Target, a DUF4926 domain-containing protein from Ferruginibacter (possibly one domain of it): MKYSTGQIVTLLNTEYKPAGRAVICRYEKNSHKYEVDFIYPDREKADKITVPEERLILVSDYVHS

Starting binder, a nanobody numbered sequentially along its chain: EVQLLESGGGLVQPGGSLRLSCAASGRTFSIVYMAWFRQAPGKERELVSEIDGGGNTNYADSVKGRFTISRDNSKNTLYLQMNSLKPEDTAVYYCNAIVWRGGSAYRYWGQGTLVTVSS

The site centers on target strands carrying Ile8, Arg21, Val23, Cys25 and Asp37, flanked by a loop from Ile39 to Ala46 and a helical stretch at Val59 and Ser60. The binder's CDR3 lies across the strands and loop, while CDR1 and CDR2 approach Ile8, Arg21 and Val59. All structures here are computed, and every effect on binding is a prediction drawn from them, not a measurement.

The first variant is Tyr33→Ser in CDR1, where the tyrosine rests against target Ile8 and Arg21. Predicted binding gets better, and this becomes the current lead. The serine only grazes Ile8. Binder Arg45 gains a salt bridge to target Asp42, while binder Ile98, Trp100 and Ala105 each give up some packing. Removing the bulky ring may let the binder settle differently against the strands.

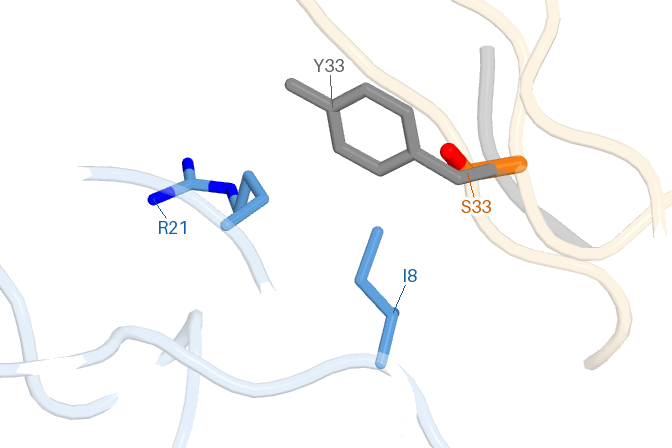
Tyr33→Ser beside target Ile8 and Arg21, with the old side chain gray, the new one orange and target residues blue. Dashes in these pictures mark polar contacts in a single prediction; only those that persist from model to model count as bonds in the text.

Val32→Ile lengthens the neighboring side chain, which touches target Ile8 and Val23. In the modeled complex, this variant binds more favorably than the current lead and replaces it. Isoleucine keeps the same partners, so its extra carbon probably fills this hydrophobic patch more snugly.

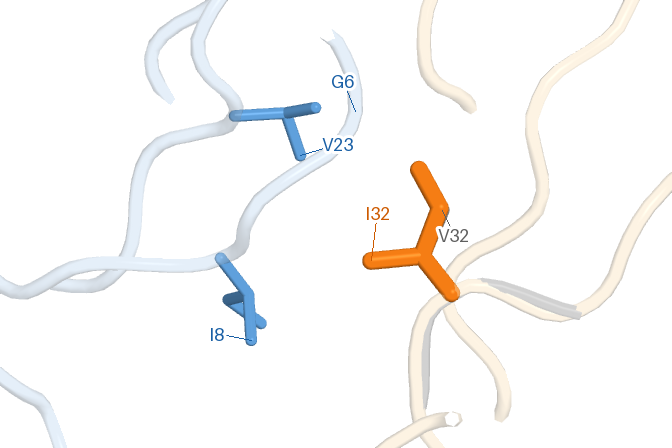
Val32→Ile with target Gly6, Ile8 and Val23.

Ser33→Gly removes the side chain that grazes target Ile8. The binder bearing it is expected to engage the target about as tightly as the current lead, which is kept. Glycine also just brushes Ile8. Target Arg21 trades its salt bridge with binder Glu50 for contacts with binder Phe37 and Asn96. The serine hydroxyl appears dispensable.

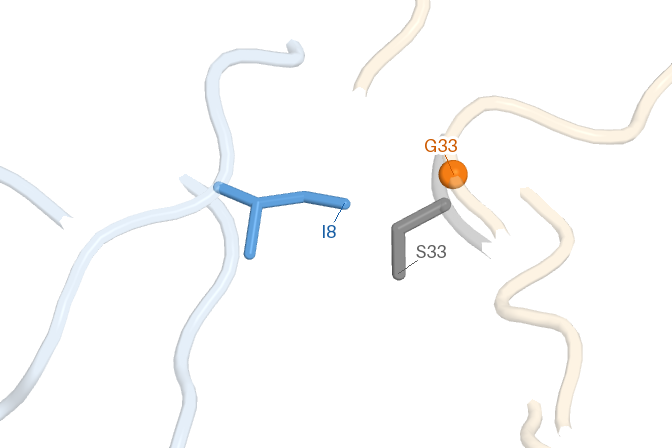
Ser33→Gly next to target Ile8.

Arg107→Gln changes a CDR3 residue that lies against target Ile39 and Pro41 and shares a backbone hydrogen bond with target Glu44. With glutamine in place, predicted binding rises, and the mutation is carried forward. Gln107 keeps the Ile39 and Glu44 contacts and hydrogen-bonds to target Arg21 and the backbone of target Tyr40, Pro41 and Arg43. Binder Phe37 and Asn96 also engage Arg21, although the salt bridge from binder Glu50 is lost. A neutral amide can both donate and accept hydrogen bonds, which likely suits this spot better than a second positive charge near Arg21.

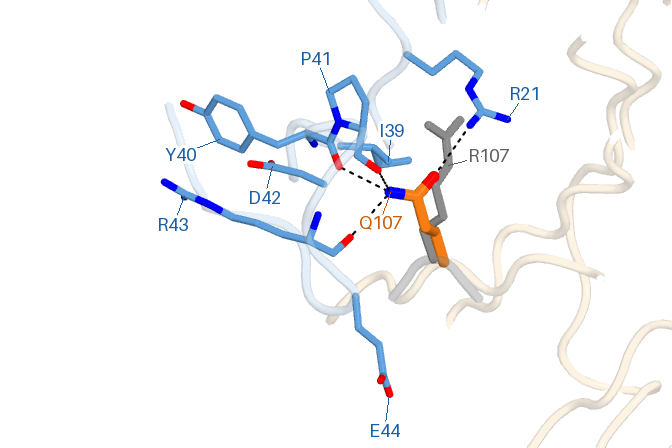
Arg107→Gln with target Arg21 and the loop from Ile39 to Glu44.

Glu50→Lys reverses the charge of a CDR2 residue in contact with target Arg21 and Val59. The model suggests that this leaves affinity far lower than before, so Glu50 stays. The lysine makes only glancing contact with target Ser60 and Asp61. Binder Phe37 leaves Arg21, and binder Asn58 loses its hydrogen bond to the Val59 backbone. Repulsion between the lysine and Arg21 is a plausible cause.

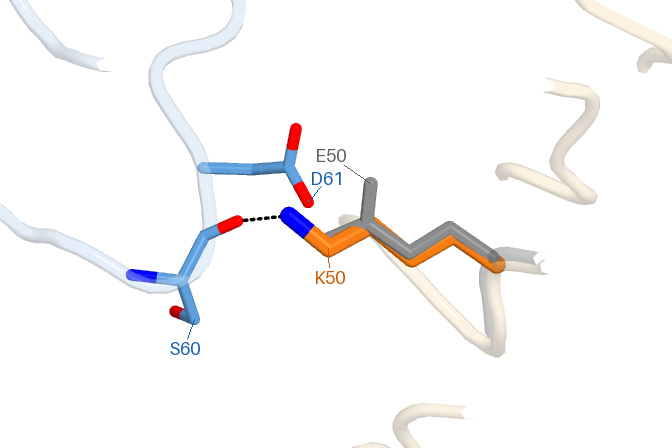
Glu50→Lys near target Ser60 and Asp61, with the old binder overlaid on the new pose.

Ser33→Thr adds a methyl group to a serine that now sits against target Ile8. Computed binding gets worse, and the serine is retained. Threonine still touches Ile8, but binder Ile98 no longer does, and binder Asn58 loses its bond to target Val59. Taken with tyrosine and glycine, this suggests that the position has room only for very small residues.

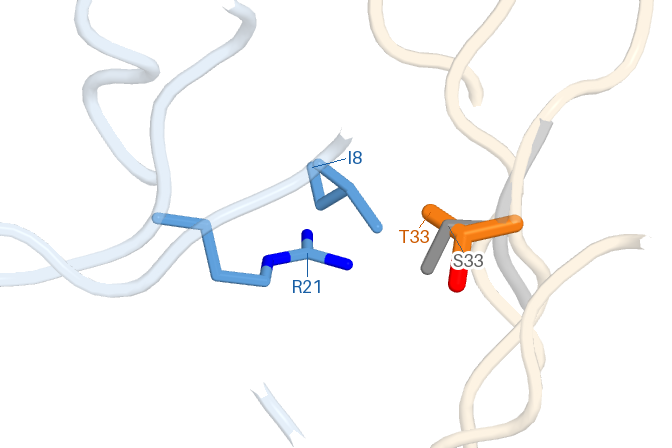
Ser33→Thr beside target Ile8 and Arg21.

Trp100→Tyr shrinks the CDR3 aromatic that covers target Gly6, Val23 and Cys25. In the modeled complex, the variant binds about as favorably as the current lead and is not adopted. Tyrosine keeps Gly6 and Val23 and reaches target Thr5 instead of Cys25. Either flat ring seems able to cover this surface.

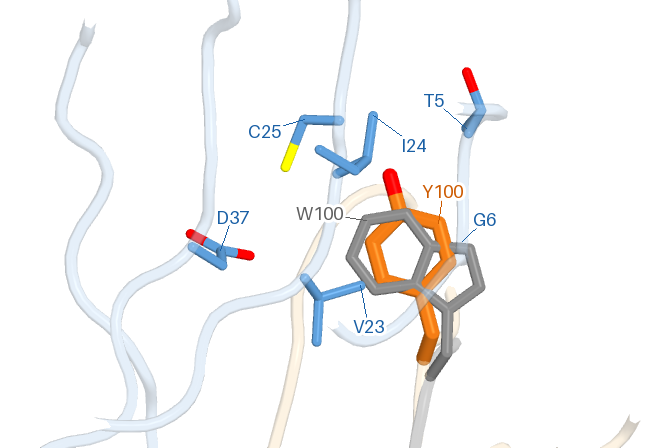
Trp100→Tyr with target Thr5, Gly6, Val23, Ile24, Cys25 and Asp37.

Val99→Thr puts a hydroxyl on a CDR3 residue with no lasting target contact. This binder is predicted to hold the target about as tightly as the current lead, so valine remains. Threonine makes no lasting contact either, which probably explains the indifference.

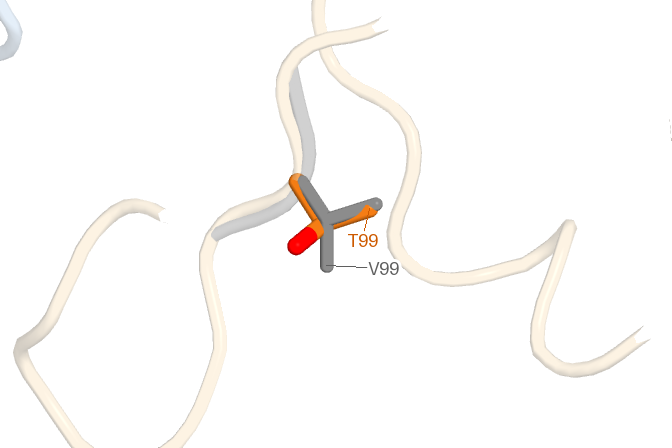
Val99→Thr, with no target residue close enough to draw.

Gly102→Arg adds a long, charged side chain at another CDR3 position clear of the target. With it in place, modeled binding stays about level, and the current lead stands. The arginine finds no steady partner and presumably faces solvent, though binder Tyr108 picks up a hydrogen bond to target Glu44.

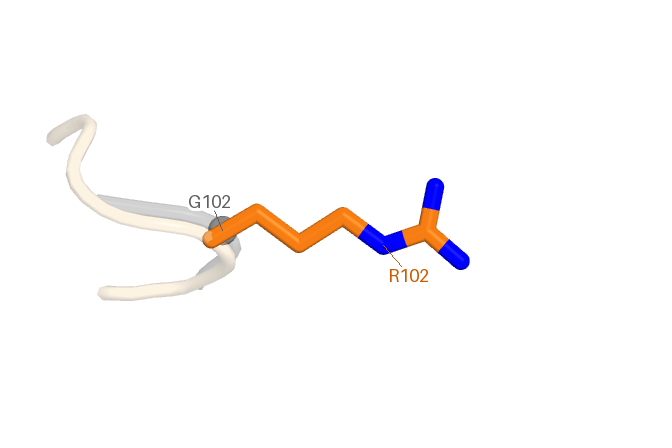
Gly102→Arg, with no target residue near enough to show.

Ala35→Tyr enlarges a CDR1 residue that only skims target Arg21. The model leaves affinity roughly where it was, and alanine is kept. The ring now lies against Arg21, but binder Asn58 loses its bond to target Val59, and binder Glu1 comes near the like-charged target Glu44. Gains and losses may cancel.

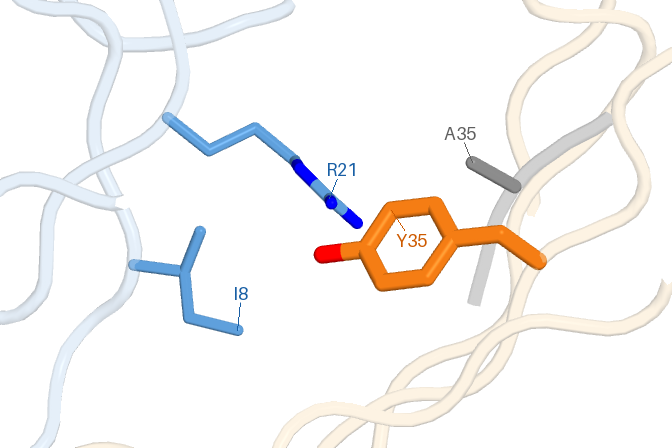
Ala35→Tyr with target Ile8 and Arg21.

Gly103→Glu alters a CDR3 residue whose backbone hydrogen-bonds to target Lys48. Predicted binding is about unchanged, and the mutation is dropped. The backbone bond persists, but the glutamate forms no salt bridge of its own. Contacts shift elsewhere, including a restored salt bridge between binder Glu50 and target Arg21, with no clear net effect.

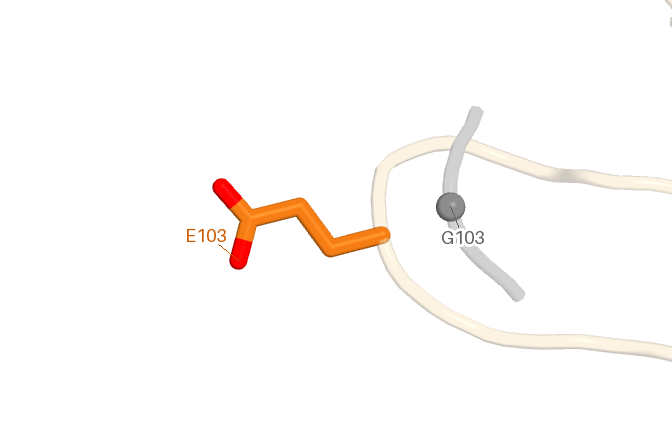
Gly103→Glu, shown without target residues because none is close enough.

Tyr106→Phe takes the hydroxyl off a CDR3 ring that leans on target Glu44 and Lys45. In the computed complex, this variant binds about as well as the current lead, which stays. Phenylalanine keeps both contacts, so the ring seems to be what counts.

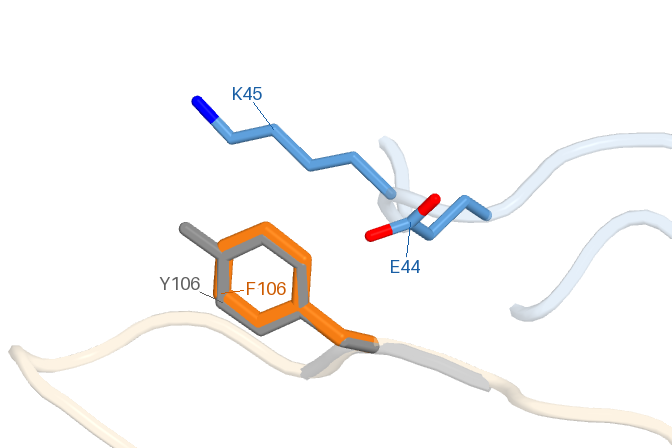
Tyr106→Phe against target Glu44 and Lys45.

Ala105→Gly removes a CDR3 methyl group nestled against target Val23 and Asp37, at a residue whose backbone bonds to target Asp37 and Ala46. The resulting binder is expected to engage the target far less tightly, and alanine stays. Both hydrogen bonds survive, but the packing is gone, and binder Trp100 shifts from target Gly6 toward Asp37. The methyl probably fills a small hollow, and glycine may also loosen the loop.

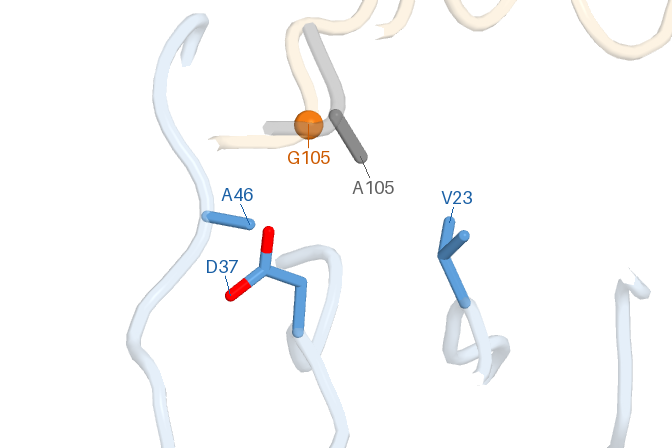
Ala105→Gly with target Val23, Asp37 and Ala46.

Glu50→Gly strips away the side chain touching target Arg21 and Val59. With glycine in place, predicted binding holds about level, and the current lead is unchanged. The position loses steady contact with the target at little apparent cost. The penalty for lysine therefore likely comes from the added positive side chain rather than the missing glutamate.

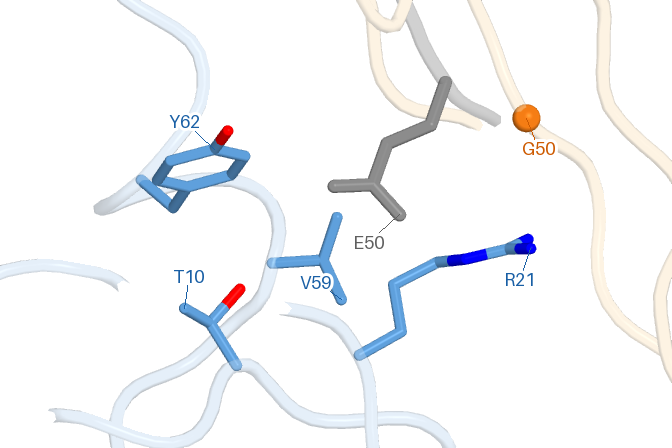
Glu50→Gly with target Thr10, Arg21, Val59 and Tyr62.

Ile98→Gly deletes a CDR3 side chain that spans target Ile8, Arg21 and Ile39. The model suggests far lower affinity, so isoleucine is retained. No reliable bound arrangement emerges, leaving the new contacts unknown. Ile98 plausibly forms a hydrophobic core linking the target's strands and loop.

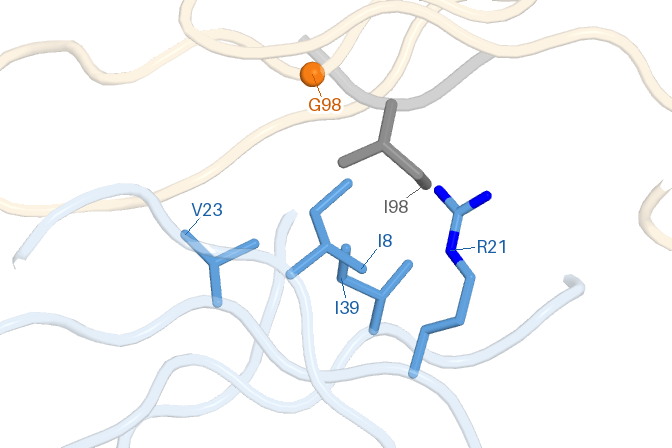
Ile98→Gly with target Ile8, Arg21, Val23 and Ile39.

Thr57→Leu swaps a CDR2 residue that lightly touches target Val59 and Ser60. Predicted binding gets worse, and threonine stays. Leucine only brushes Ser60, while binder Glu50 regains its salt bridge to target Arg21 and binder Tyr108 bonds to target Glu44. These contacts do not explain the drop.

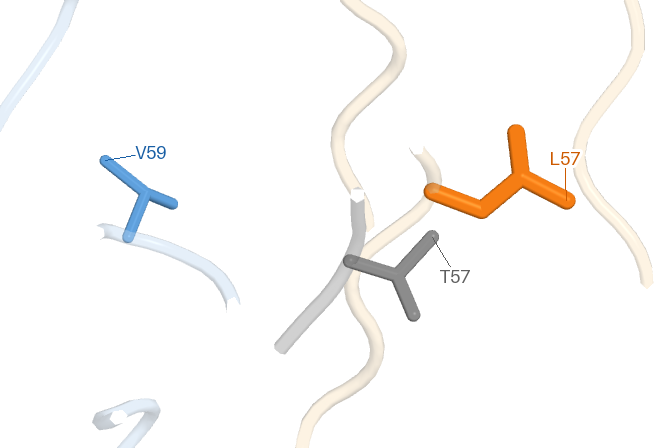
Thr57→Leu near target Val59.

The best design overall carries Val32→Ile/Tyr33→Ser/Arg107→Gln. It is predicted to bind far better than the starting nanobody, with moderate confidence in the modeled interface.

Final sequence: EVQLLESGGGLVQPGGSLRLSCAASGRTFSIISMAWFRQAPGKERELVSEIDGGGNTNYADSVKGRFTISRDNSKNTLYLQMNSLKPEDTAVYYCNAIVWRGGSAYQYWGQGTLVTVSS

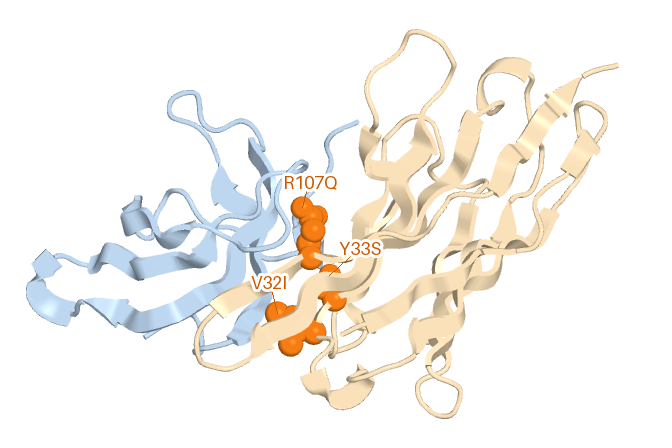
The final complex, with the target pale blue, the binder pale orange and the side chains that differ from the start as orange spheres.

The predictions favor a binder that covers the target's Ile8, Val23 and Ile39 with well-fitted hydrophobic groups: isoleucine at binder positions 32 and 98, and alanine at 105. They favor a neutral amide at 107, bonding to target Arg21 and the loop backbone, and serine or glycine at 33. Either aromatic tried serves at 100 and at 106, while 35, 99, 102 and 103 tolerate their substitutions without gain. The changes they disfavor are glycine at 98 or 105, anything larger than serine at 33, leucine at 57, and lysine at 50, where it would bring a positive charge near target Arg21.